Scientist: The target is eukaryotic translation initiation factor 4E, from a viral metagenome: MADTTQFKGIWTLWYFNPKKTDWSLTNYEKVADITNADQFWTIIRAIPKDAIECGYFFFMRKGVRPIWEVPENEHGGSWSKKIATKDIHEIALDLMVHAATEAILTSRGETFVGVSTSPKGDFNIVKLWNTNTSMNSRALLNTEMKMTITDDVVYTPHNKRGAGGGGGGGASSYRGGGGGYRGGRR

The starting design is a 69-residue minibinder: MKFYGNENISYETFLQILKVGIFETDEEITEEEVEKITEEDIEEAADYFEVYEDVIRHSKAKVLEKLRQ

Backbone model:
Amino acid sequence: MADTTQFKGIWTLWYFNPKKTDWSLTNYEKVADITNADQFWTIIRAIPKDAIECGYFFFMRKGVRPIWEVPENEHGGSWSKKIATKDIHEIALDLMVHAATEAILTSRGETFVGVSTSPKGDFNIVKLWNTNTSMNSRALLNTEMKMTITDDVVYTPHNKRGAGGGGGGGASSYRGGGGGYRGGRR
Amino acid sequence: MKFYGNENISYETFLQILKVGIFETDEEITEEEVEKITEEDIEEAADYFEVYEDVIRHSKAKVLEKLRQ
């Protein structure tokens, strides 16, 4: 039976190919907009394990671009956690379930806007994005998710400082969801 | 210099950014260890968190300020 249960919001799944070096929005592929449980499970079950292990995925509220320096994201930040590559598929799908069901945060979740996963070679990084840096405690995160909430879950604010302050020592040639100004893996 | 949201970020968060992103330790870190953070360390931590290097530099500065008191 198809489950047509409507989500409270609409969610967009984005993919970014790790071989690309230009983090402009034109290089993000919109995989789908998702409004109900049937759509969600159809799309999510179709994501190959190795695609999540080796590529960038962003599961964002519709209307929120997967770019941390844009106006809707620049005043927020994200909680980051290192996830072993063998576990990222299961963890990412579970996080997307919690996002779609408004269950990432233990209280009023309007500041939560998305989940991303990033390949780093030997491991993957999960980021849970919000729009309000005053809401930065890991205690806000739902402890019933498959991702364990431990002291290595670290909040970082997004920062749009322009020219990178101090020049060559701080600047990189890349920016966006996959590595700030740098597109390197190390 | 001020970046978005830094006034809402606690010392403990700046310290955790260094401990996780650079030192990979849950132990206390010393002023000498923080002083020895290199530009390469900053670049690697910024790549890890997927943020501007300025976030890491600000964290270093805040932790040093506190440790020197």

How does it sit?

Colleague: Binder Ile9, Ile17 and Val20 lie along the target strand spanning Val154 to Pro157. Binder Tyr48 and Phe49 rest on neighbouring strands, while Asp47 and Glu50 pair with target Lys120. Every structure and binding effect here is a model prediction, not an experimental finding.

Scientist: What does Gln16Arg do in the binder's first helix?

Colleague: Predicted affinity decreases sharply. Glutamine hydrogen-bonds to the backbone of target Asp151 and touches Val154. Arginine keeps both contacts but brings positive charge near target Arg138, so repulsion may explain the loss and the shifted pose.

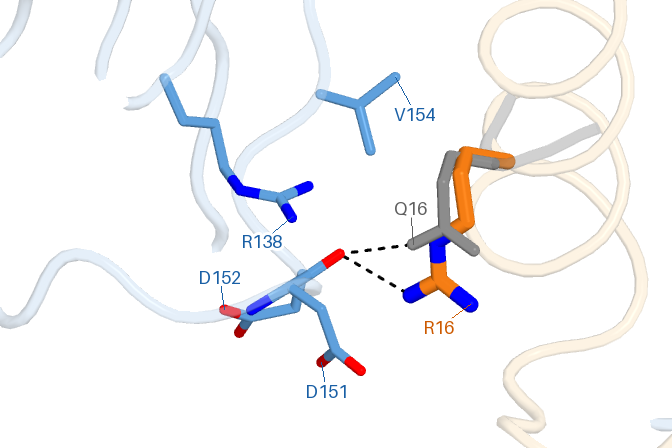
Gln16Arg near target Arg138, Asp151, Asp152 and Val154, with the old side chain gray, the new one orange and target residues blue. In every panel, a dashed line is a polar contact in that particular model; only those that persist from model to model count as bonds in the text.

Scientist: And Gln16Val?

Colleague: It also scores far below the start. Valine cannot reproduce the hydrogen bond and makes no lasting contact. Together, these rounds suggest the site suits a long, neutral, polar side chain.

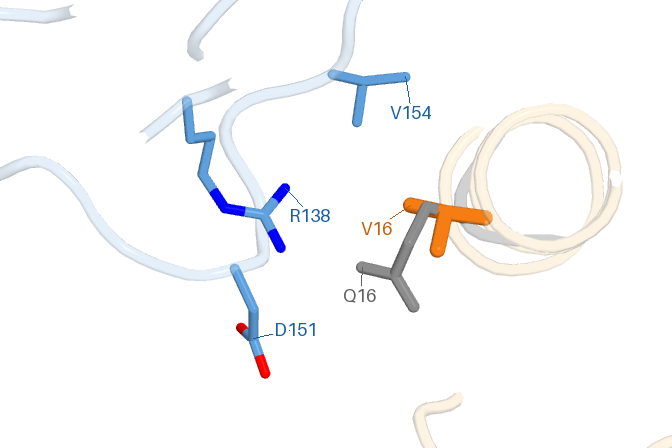
Gln16Val with target Arg138, Asp151 and Val154.

Scientist: What about Glu39Asp/Glu44Pro/Glu50His?

Colleague: Predicted affinity decreases steeply, and the binder cannot be placed reliably. Glu50 originally hydrogen-bonds to target Ser118 and forms a salt bridge with Lys120, while the other glutamates contribute little contact. Losing that charge could hurt, as could proline in the third helix, but this round cannot separate them.

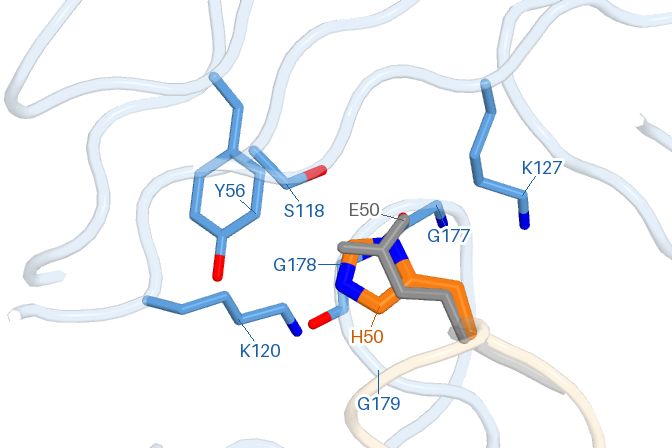
Glu50His laid onto the earlier pose, near target Ser118, Lys120 and Lys127.

Scientist: How does Asn8Leu/Tyr48Trp/Tyr52Asp fare?

Colleague: It scores below the start. Leu8 loses asparagine's hydrogen bond to target Thr133, while Trp48 keeps tyrosine's partners. Asp52 gives up packing against target Lys160 and gains a backbone bond with His158. The pose moves too, so no single mutation takes the blame.

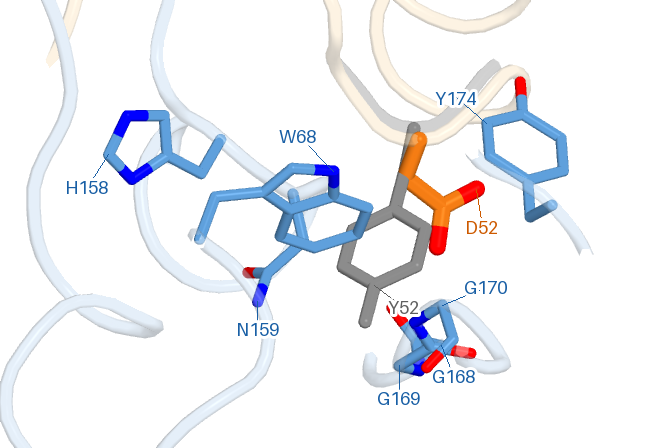
Tyr52Asp with target Trp68, His158 and Asn159.

Scientist: And Ile9Val, in the loop before the first helix?

Colleague: Predicted affinity decreases. Isoleucine touches target Tyr155 and Pro157, but valine reaches only Pro157, and the binder shifts. Being one carbon smaller probably leaves this patch less well covered.

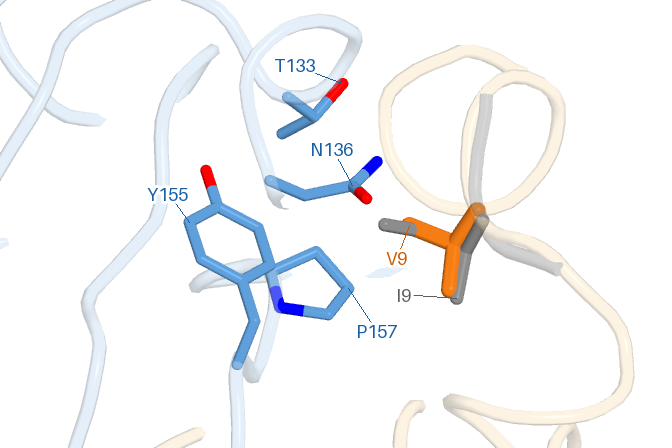
Ile9Val beside target Tyr155 and Pro157.

Scientist: What happens with Asp47Glu in the third helix?

Colleague: The variant scores below the start. The backbone hydrogen bond to target Lys120 survives, but the salt bridge disappears as the pose changes. The charge is identical, so the longer side chain may place it less well.

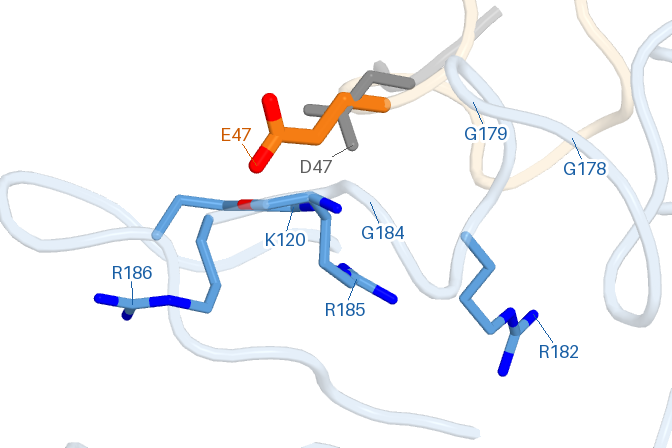
Asp47Glu near target Lys120 and Arg182.

Scientist: How about Gly5Val/Glu43Lys/Tyr48Asp?

Colleague: There is a large decrease in predicted affinity. Neither Val5 nor Lys43 holds onto the target. Asp48 gains a salt bridge with target Lys82 but loses Ile125, and binder Asn8 loses its hydrogen bonds. Removing a ring from a partly hydrophobic surface could be costly, though the other mutations may contribute.

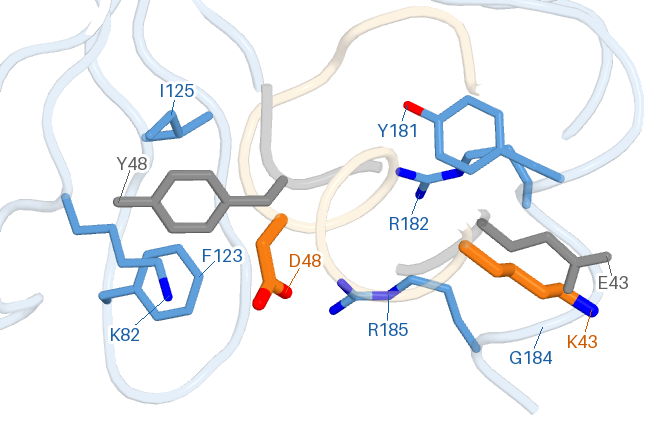
Tyr48Asp/Glu43Lys with target Lys82, Phe123, Ile125 and Arg182.

Scientist: What does Thr13Asn do in the first helix?

Colleague: Predicted affinity increases, making this the working design. Threonine only grazes target Tyr155, whereas asparagine hydrogen-bonds to its backbone. The amide's extra reach probably satisfies an exposed group on that strand. As the pose adjusts, binder Ile9 also meets target Asn136, and Glu44 meets target Tyr181.

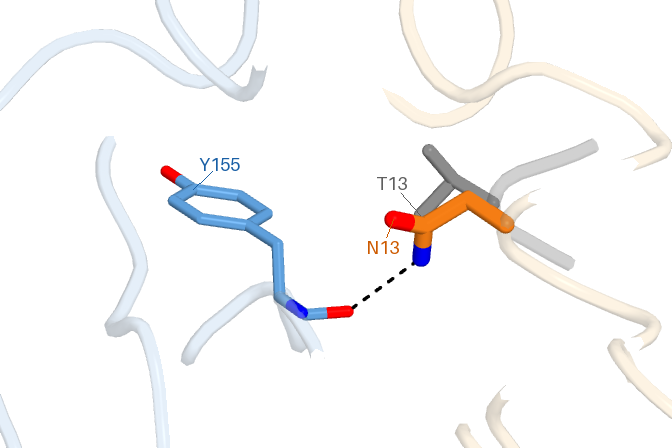
Thr13Asn beside target Tyr155.

Scientist: With Asn13 in place, what about Ile9Leu?

Colleague: It scores about level with the working design, which stays as it is. Leucine keeps target Tyr155 and trades Asn136 for Pro157. Given the valine result, hydrophobic size seems to matter more here than branching.

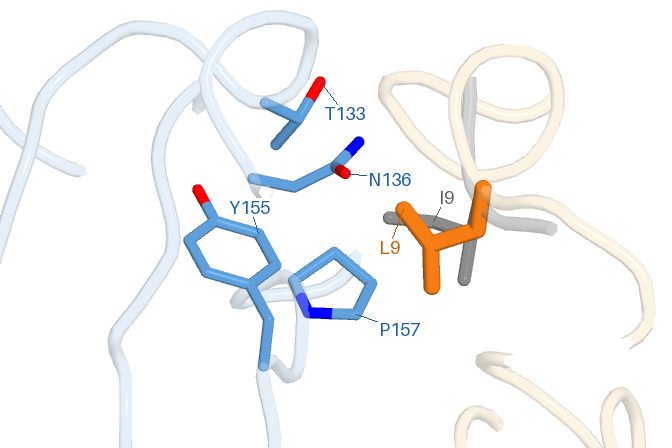
Ile9Leu with target Asn136, Tyr155 and Pro157.

Scientist: And Tyr48Trp alone?

Colleague: That scores below the working design. Tryptophan still touches target Lys82 and Phe123 but loses Ile125, and binder Asp47 loses its salt bridge. The larger ring may fit less comfortably and nudge the binder aside.

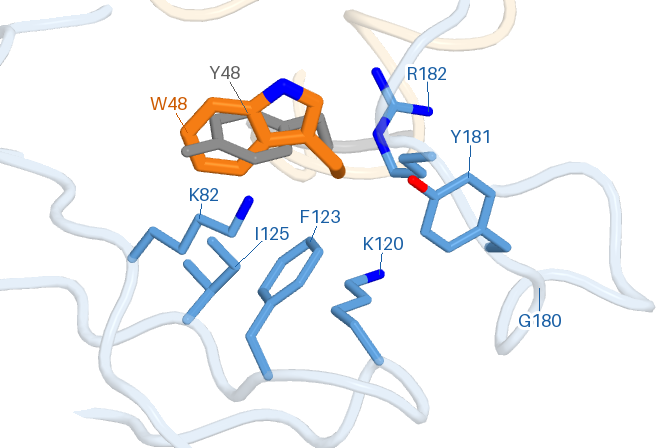
Tyr48Trp near target Lys82, Phe123 and Ile125.

Scientist: What comes of Phe23Tyr/Phe49Met/Glu50Val?

Colleague: Predicted affinity decreases greatly, with no dependable pose. Phe23 has only a glancing contact, but Phe49 rests against target Ser80, Val154 and Thr156, and Glu50 engages Ser118 and Lys120. Valine can supply neither glutamate's charge nor its side-chain hydrogen bond. That is a plausible cause, though not an isolated one.

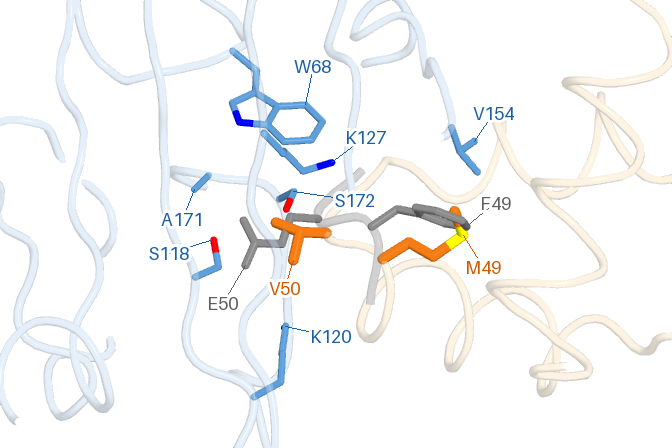
Glu50Val/Phe49Met with target Ser118, Lys120, Lys127 and Val154.

Scientist: And Lys2Ser/Asn6Leu/Gly21Leu?

Colleague: This scores above the working design and replaces it. Ser2 makes no stable contact where lysine hardly made any. Leu6 reaches target Pro157, which asparagine did not hold. Unlike the glycine, Leu21 packs against target Val154 and bonds through its backbone to Tyr181.

In the shifted pose, binder Glu24 pairs with target Lys82, while Asp47 loses its salt bridge, so that bridge seems dispensable here. Added hydrophobic coverage may explain the gain, but the mutations share the credit.

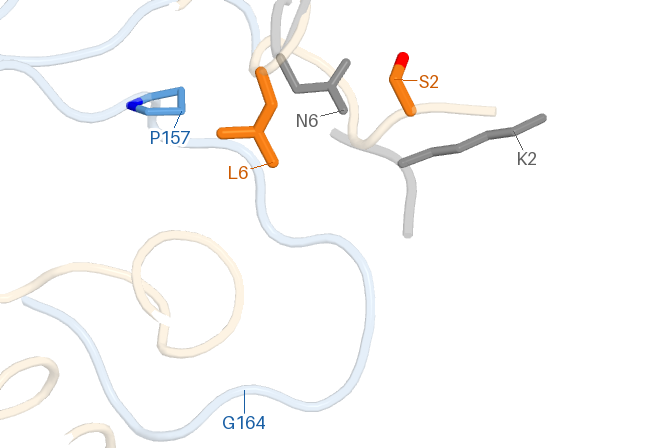
Asn6Leu/Lys2Ser with target Pro157 and Gly164.

Scientist: On that background, what does Val51Ala do?

Colleague: Predicted affinity decreases. Valine, in the loop after the third helix, sits against target Thr156, while alanine only brushes it and Trp68. The missing methyl groups probably loosen the fit. Binder Leu21 and Ile22 also lose backbone bonds to the target's tail.

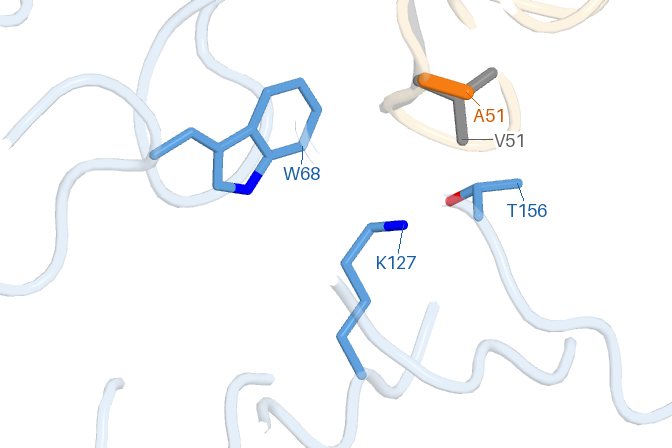
Val51Ala near target Trp68, Lys127 and Thr156.

Scientist: What about Phe3Lys, near the binder's amino terminus?

Colleague: Predicted affinity is essentially unchanged, so the working design keeps Phe3. The ring lies against target Arg161, while lysine just skims His75. That peripheral contact apparently contributes little.

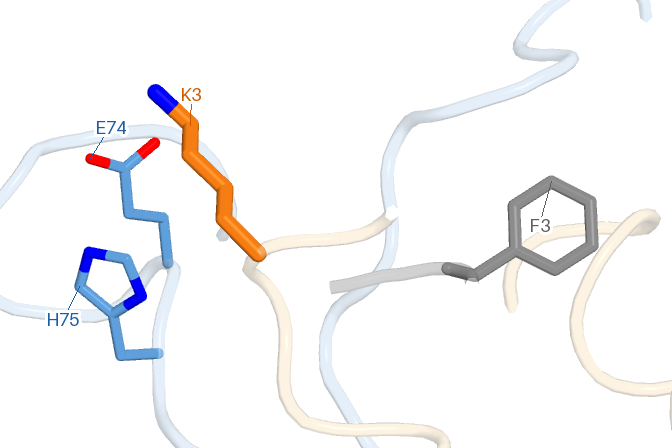
Phe3Lys near target Glu74 and His75, with the old binder laid onto the new pose.

Scientist: And Glu27Ala/Ala45Arg/Glu53Trp?

Colleague: It scores far below the working design, and its placement is uncertain. Neither glutamate has a regular target partner, but Ala45 nestles against target Tyr181. Arginine might crowd that spot or be repelled by the arginine-bearing tail, though the contacts cannot establish which mutation is responsible.

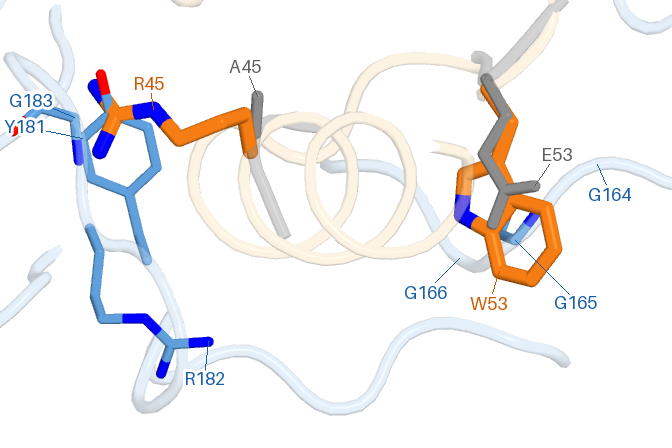
Ala45Arg/Glu53Trp laid onto the earlier pose, near target Gly165, Tyr181 and Arg182.

Scientist: Which design is best overall?

Colleague: The one carrying Lys2Ser/Asn6Leu/Thr13Asn/Gly21Leu, which scores far above the start and has a confidently predicted interface: MSFYGLENISYENFLQILKVLIFETDEEITEEEVEKITEEDIEEAADYFEVYEDVIRHSKAKVLEKLRQ

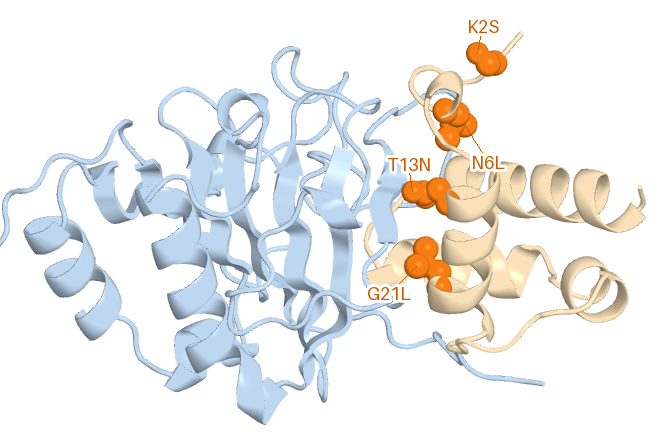
The final complex, with the target pale blue, the binder pale orange and side chains that differ from the start as orange spheres.

Scientist: So what does this target want from a binder?

Colleague: The predictions favor hydrophobic coverage of the target strand from Val154 to Pro157, supplied by binder Leu6, Ile9, Ile17, Val20, Leu21 and Val51. Alongside it, they favor neutral amides, with binder Asn13 and Gln16 bonding to the target backbone.

At target Lys82 and Ile125, the best design uses the rings of binder Tyr48 and Phe49, with acidic Glu50 facing target Ser118 and Lys120. Phe49 and Glu50 change only in combinations, so their importance is inferred. Contacts with the glycine-rich tail deserve caution, since it is probably flexible.

The predictions argue against shrinking binder positions 9 or 51, putting arginine or valine at 16, lengthening Asp47, or replacing Tyr48 with tryptophan.